Binder design against the ribonuclease P protein of Gordonia

The target is the protein component of Gordonia ribonuclease P, the enzyme that trims the 5′ leader from precursor tRNA. The binder is a largely helical minibinder of 90 residues. All structures and binding effects described here come from computation and have not been measured.

Target sequence: MVASSHRISRRSDFTRTLKSGVRVNTRDLVIHLLALSVDPVATDTRRIEVAGFGGPWLGLIVSKSVGNAVTRHAVARRLRAAFRQCLAQFPSTEVLVVIRARREASSASSVELADQLAEALTHRRFRRSLPHRDLHGAPGTAGISELQVAP

Starting binder sequence: SESEEEIAARLYEIFTKAMEEMDREEGLPFYYDQSDLAEQLWDAAGGNIPILKKFYEDNKEAFGEDAEFLKALIEVLAEIAEEEAEEEAQ

The two are predicted to dock like this:
């Protein structure tokens, strides 16, 4: 079971993950991944405090296309198990995840679902979306201090 | 069968009840499962995505920030409908 602190608890977080997250389609799943930016000033905000303790966070969509109520509950349990299996593979705890089960998920094991989530976590588009602290990239800036001491 | 106005009224009741429950948080065994709300909206609209989109357009100002949540759910349902149509065309 995914603990309640690892579940998306706000409608706005669910919404922005679907709208702005990196979408990865797999055999049985549509996976949305949104890496949150951690602003040092924002460490004073309540949003950062919640996100930093309980992440990563999971939301699920398992529709009737997957099957009857028994089947949908089984798929949801396998997805929560898959999410738990992948916790160590997240490149950051500050990631919102929304997973929609496709029809084919009804026959997938938790291990197969975990493999698909792990694949999504290594996807190049997601890895490029991770926040990073520096903008070094131009060869002509080698040796130039990019840290400005600003009061 | 149901008129468009009757369907819209049921959608309104479904969505506003879900928003009230989510605001209370105490009405769910865990925060909430968007699958149940998405499923209820789908069923009330008979799987008709244009009806859901019209419901959003007609109510988006009344729902404020919750309108963005509704729109996101409808977009997911639209994707599901397109996938089912593509699979049947195989």
């Amino acid at each position: 079971m995914v603990a309640s602190s690892h579940r998306i608890s706000r409608r706005s977080d669910f919404t922005r993950t679907l709208k702005s997250g990196v979408r990865v389609n797999t055999r049985d799943l549509v996976i949305h991944l949104l890496a949150l930016s951690v602003d040092p000033v924002a460490t004073d905000t309540r949003r950062i405090e919640v996100a930093g303790f309980g992440g990563p966070w999971l939301g699920l969509i398992v529709s009737k296309s997957v099957g009857n109520a028994v089947t949908r509950h089984a798929v949801a349990r396998r997805l929560r198990a898959a999410f738990r299996q992948c916790l160590a593979q997240f490149p950051s705890t500050e990631v919102l995840v929304v997973i929609r089960a496709r029809r084919e998920a009804s026959s997938a094991s938790s291990v197969e679902l975990a493999d698909q989530l792990a694949e999504a976590l290594t996807h190049r588009r997601f890895r490029r979306s991770l926040p990073h602290r520096d903008l070094h990239g131009a060869p002509g800036t080698a040796g130039i201090s990019e840290l400005q001491v600003a009061p | 069968s149901e008129s468009e106005e009757e369907i819209a009224a049921r959608l309104y009741e479904i969505f506003t009840k879900a928003m009230e429950e989510m605001d209370r948080e105490e009405g769910l065994p865990f925060y909430y499962d968007q699958s149940d709300l998405a499923e209820q909206l789908w069923d009330a609209a008979g799987g008709n995505i244009p009806i859901l989109k019209k419901f959003y357009e007609d109510n988006k100002e009344a729902f404020g920030e919750d309108a963005e949540f509704l729109k996101a759910l409808i977009e997911v349902l639209a994707e599901i409908a397109e996938e089912e149509a593509e699979e049947e065309a195989q």

The site is rich in positive charge, supplied by target residues including R7, R11, R23, K64, R72, R80, R100 and R103. The target also offers nonpolar surface, with F14 and L18 on a helix and L60 and I61 on a strand, along with loop backbone at I8 and V62.

Each step makes one or more substitutions in the reference, meaning the best design so far, and is judged against it. The starting binder is the first reference.

1. M19Y changes a methionine in binder helix 1 that rests against target R11 and makes a backbone hydrogen bond to it. The substitution is computed to be unfavorable and is dropped. The variant cannot be placed reliably on the target, so its contacts are unknown. A rigid ring may fit beside the arginine less easily than flexible methionine does.

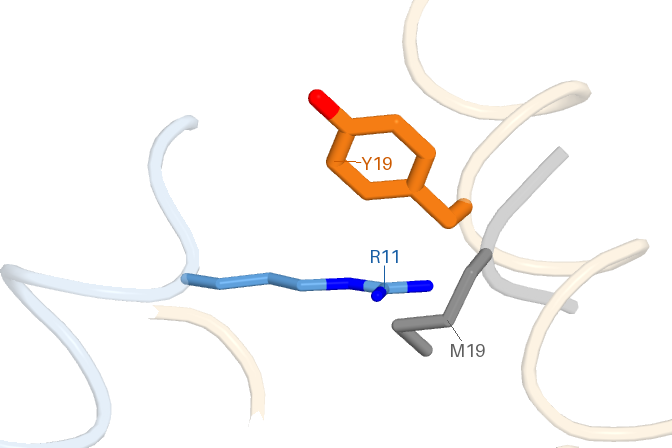
M19Y beside target R11, with the old side chain in gray, the new one in orange and the target in blue. Each close-up shows one of several predicted models, with close polar atoms joined by dashes; the discussion ignores those that don't recur across predictions.

2. Q34R replaces a helix 2 glutamine that lies against target F14. Computed binding goes down, and the reference stands. No dependable model of the complex emerges, but an added positive charge is plausibly repelled by so basic a site.

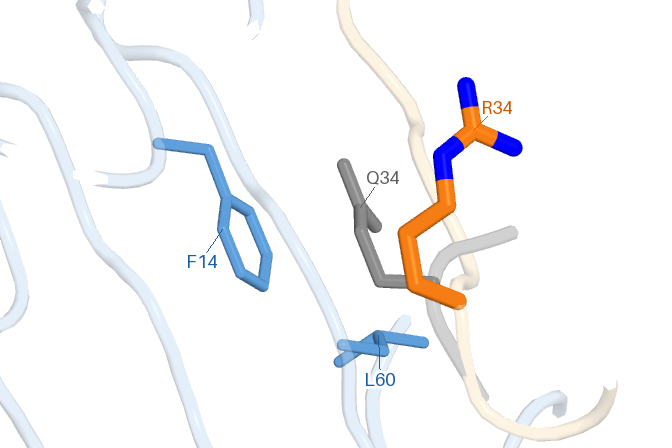
Q34R with target F14 and L60.

3. F69Y, A72V and E79L all fall in helix 4. Binder F69 contacts target R11 and F14, A72 grazes target T15 and L18, and E79 forms salt bridges with target R23 and R100. The combination is predicted to diminish binding and is set aside. Its binding geometry is uncertain. Lost charge pairing or crowding by the larger side chains at 69 and 72 could be responsible, and this step cannot separate them.

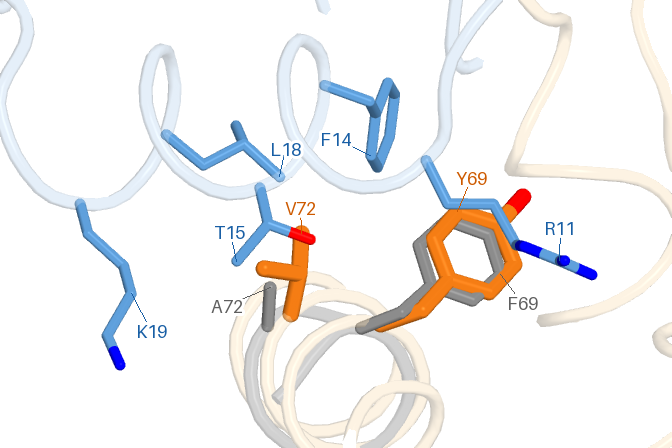
F69Y and A72V laid onto the reference pose, with target R11, F14, T15, L18 and K19.

4. E79R alone changes the glutamate that pairs with target R23 and R100. This is computed to be unfavorable, so E79 stays. Although the new contacts are unresolved, the likely reason is electrostatic: reversing the charge would turn attraction to those arginines into repulsion.

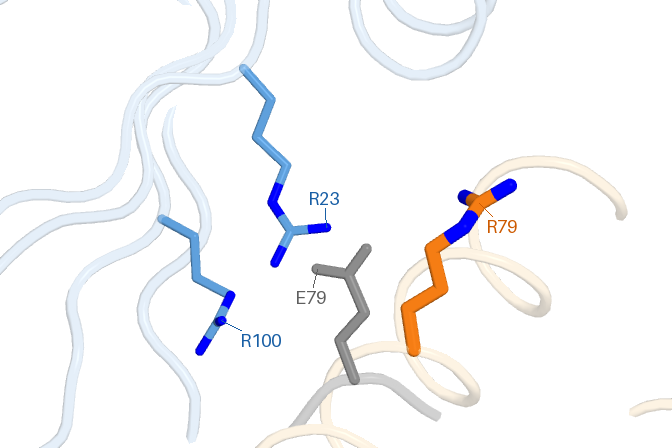
E79R with target R23 and R100.

5. L73A alters a helix 4 leucine that sits against target F14. Computed binding falls, and the leucine is retained. The prediction does not settle on a bound arrangement. Alanine is probably too short to cover the phenylalanine ring, leaving less nonpolar surface shielded from water.

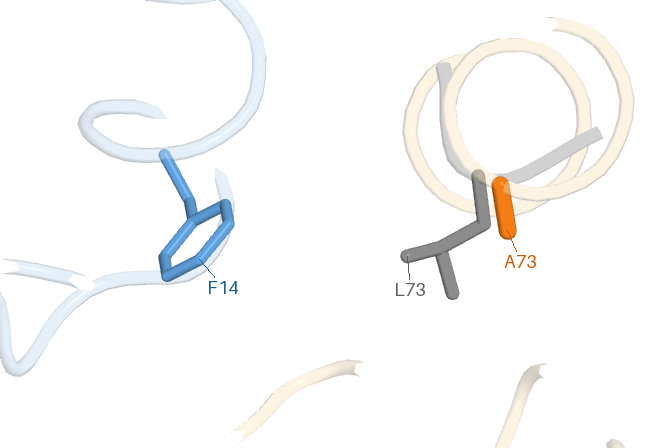
L73A with target F14.

6. V76A, one turn further along helix 4, replaces a valine in contact with target L18 and I61. The change is predicted to diminish binding and is not kept. Again there is no trustworthy placement, but the branched valine presumably fills space between these nonpolar residues that a single methyl group cannot.

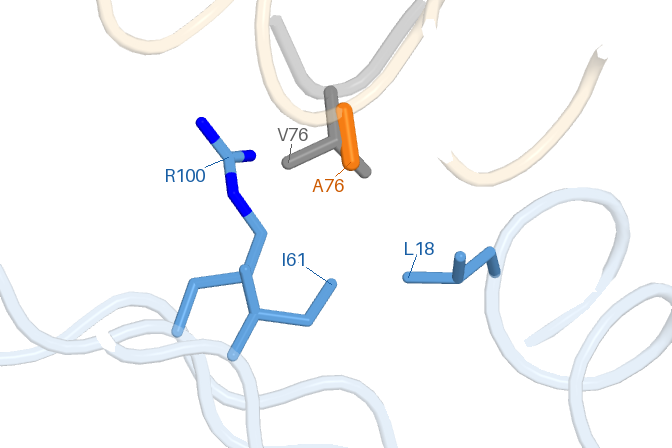
V76A with target L18, I61 and R100.

7. F30E lies in the binder loop before helix 2, where the phenylalanine leans on target R7. Computed binding goes up, and this variant becomes the reference. E30 has no persistent partner, and binder M19 loses its backbone hydrogen bond to target R11, so the contacts do not explain the gain. Long-range attraction to the positively charged target is one possibility.

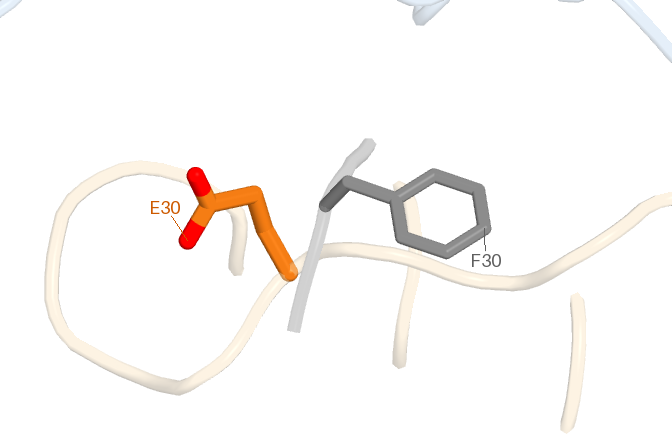
F30E with the old binder laid onto the new pose and no target residue near enough to draw.

8. D33V in helix 2 is combined with D66H and I80M in helix 4. Binder D33 forms a salt bridge with target R80, D66 forms one with target R11, and I80 lies along target R100. The set is computed to be strongly unfavorable and is discarded. The modelled complex is too uncertain to read. Removing acidic partners of arginines is a plausible cause, though no single substitution can be blamed.

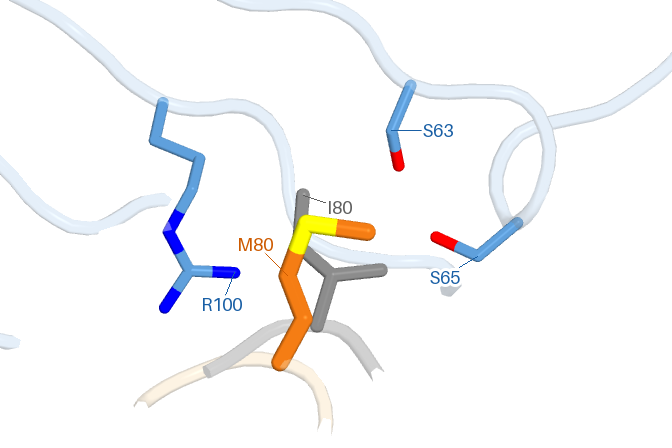
I80M with target S63, S65 and R100.

9. Y31D changes a loop tyrosine that contacts target R7 in the reference. It is predicted to boost binding and is carried forward. D31 makes a backbone hydrogen bond to target R80, and binder D33 now nestles against target L60. These contacts, together with more negative charge near an arginine, probably account for the gain.

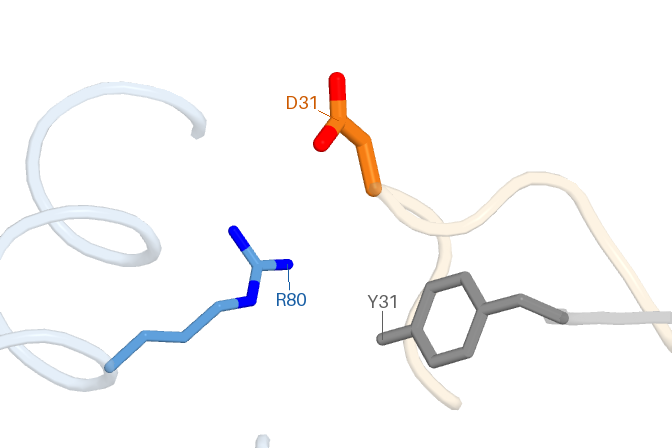
Y31D with target R80, the old binder laid onto the new pose.

10. M19D and D31K are made together. In this reference, binder M19 touches target R11 and again has its backbone hydrogen bond to it, while D31 has its bond to target R80. Computed binding drops sharply, and neither change is kept. Neither new residue holds a stable contact, and the salt bridge from binder D23 to target R11 disappears, as does the contact of binder D33 with target L60. Binder F15 and E39 gain contacts with target R11 and R72, respectively. Lysine may be repelled near target R80, and aspartate may be too short and polar to replace methionine's packing.

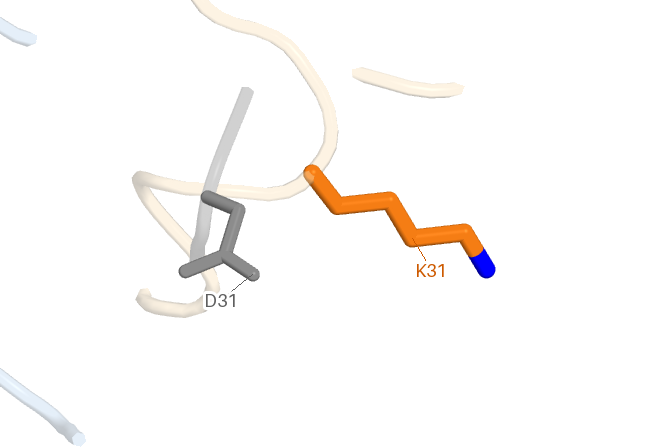
D31K with the old binder laid onto the new pose and no target residue within drawing range.

11. M22Y and I80S replace a helix 1 methionine that touches target R11 and the helix 4 isoleucine beside target R100. The pair is computed to be unfavorable, leaving the reference unchanged. Y22 contacts target S9 and R11, whereas S80 only brushes target S63, S65 and R100. Hydrogen bonds appear from the binder's P29 backbone to target R7 and from binder Q34 to the backbone of target I8. Binder E39 also meets target R72, while D33 leaves target L60. Lost isoleucine packing may outweigh the additions, although the tyrosine could carry its own cost.

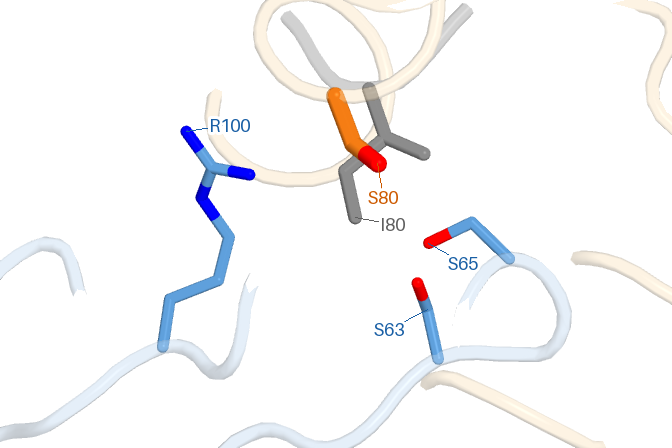
I80S with target S63, S65 and R100.

12. M19W, D33L and D66W span helices 1, 2 and 4. Binder M19 and D66 both engage target R11, the latter by a salt bridge, while D33 touches target L60 and pairs with target R80. Together the substitutions are predicted to diminish binding greatly, and they are dropped. No reliable bound structure results. As in step 8, both aspartates are gone, which suggests that their charges matter, but the tryptophans might also crowd target R11.

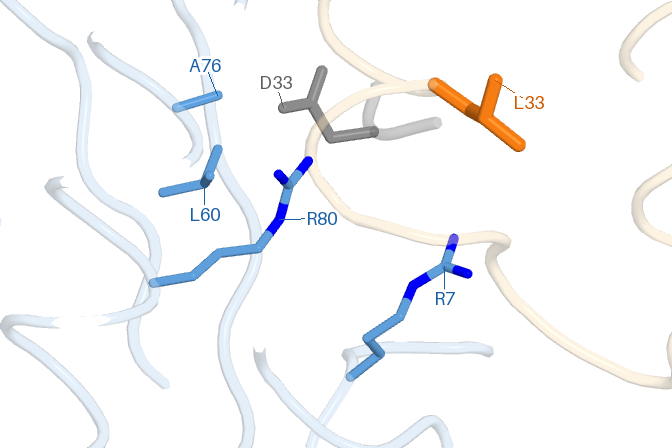
D33L laid onto the reference pose, with target R7, L60, A76 and R80.

13. E83R changes a helix 4 glutamate that forms a salt bridge with target R100. Computed binding goes down steeply, so E83 remains. The variant's position on the target is unclear. The result echoes step 4 and suggests that this stretch of helix needs negative charge opposite the target's arginines.

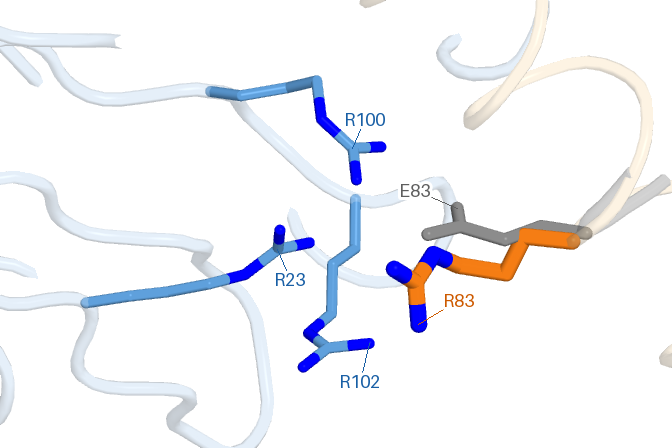
E83R laid onto the reference pose, with target R23, R100 and R102.

14. L28A and E30F in the loop accompany E39N in helix 2. Binder L28 and E30 only skim target R7, and E39 rests against target K64. The set is computed to be favorable and becomes the reference. A28 has no lasting contact, but the restored F30 now lies against target I8, R11 and F14. N39 hydrogen-bonds to the backbone of target V62 and K64 and touches target S63 and K64. Binder D33 and A72 lose their contacts with target L60 and T15, respectively. An amide can both donate and accept hydrogen bonds, which may suit this exposed backbone, though the new phenylalanine packing could contribute too.

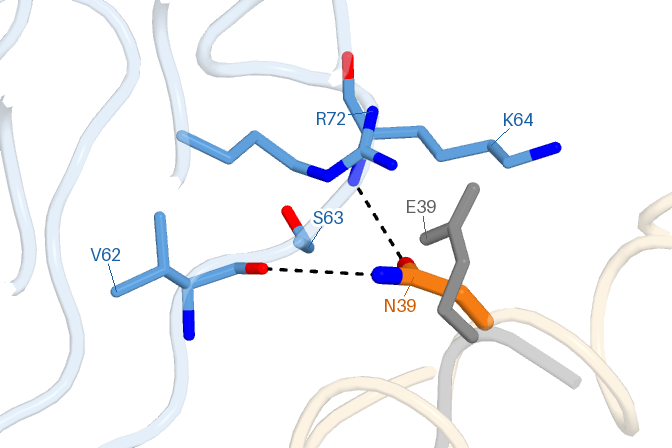
E39N with target V62, S63, K64 and R72.

15. F30E and Q34Y replace the loop phenylalanine that contacts target I8, R11 and F14 and the helix 2 glutamine beside target F14. Computed binding rises, and both are kept. E30 makes only glancing contact with target R7, while Y34 lies against target F14 and hydrogen-bonds to the backbone of target I8. Binder D31 gains packing against target R80. Tyrosine plausibly supplies both a ring and a hydrogen bond without the positive charge tried in step 2, but its effect cannot be separated from that of the returning glutamate.

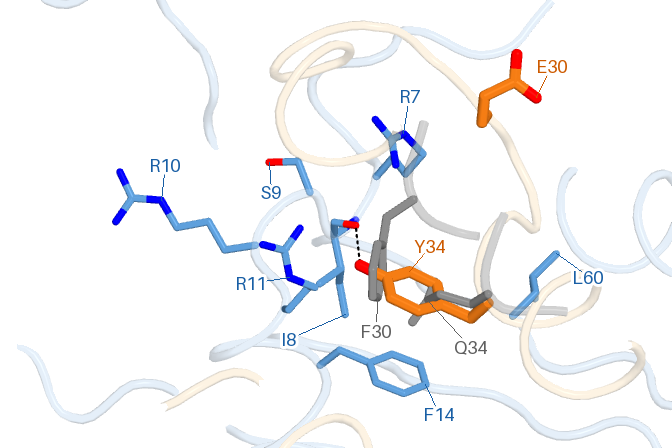
Q34Y and F30E with target R7, I8, S9, R10, R11, F14 and L60.

The design from step 15 is the best of the series, with predicted binding far better than that of the start and a confidently modelled interface. It differs from the start by L28A, F30E, Y31D, Q34Y and E39N.

Final binder sequence: SESEEEIAARLYEIFTKAMEEMDREEGAPEDYDYSDLANQLWDAAGGNIPILKKFYEDNKEAFGEDAEFLKALIEVLAEIAEEEAEEEAQ

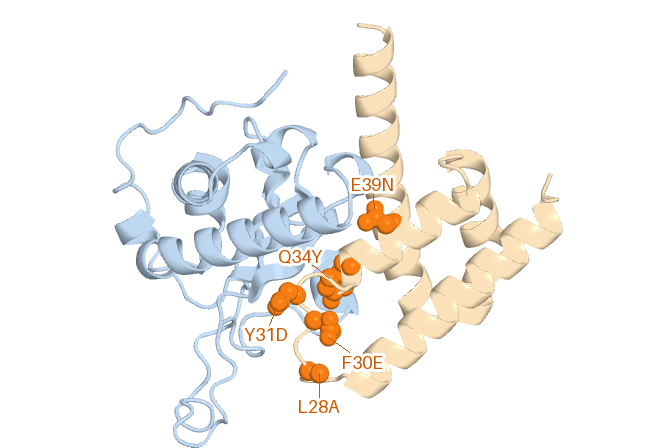
The whole final complex, with the target in pale blue, the binder in pale orange and the side chains that differ from the start as orange spheres.

The predictions favor a binder that meets this target's positive charges with acidic side chains. Binder D23 and D66 pair with target R11, D31 with target R80, D43 with target K64, E79 with target R23 and R100, E83 with target R100, and E87 with target R103. Single substitutions support this preference most directly at binder positions 31, 79 and 83.

They also favor well-filled nonpolar contacts: binder F69 and L73 on target F14, V76 on target L18 and I61, M19 and M22 along target R11, and I80 along target R100. In helix 2, the preferred design uses neutral hydrogen-bonding side chains, Y34, S35 and N39, to reach the target backbone at I8, L60, V62 and K64. Binder position 30 appears to depend on context, since both glutamate and phenylalanine feature in favorable steps.

The predictions argue against positive charge at binder positions 34, 79 and 83, and probably 31, against alanine at 73 or 76, and against a bulky ring at 19. Less certainly, because the changes come in combination, they also discourage giving up the aspartates at 33 and 66 or the isoleucine at 80.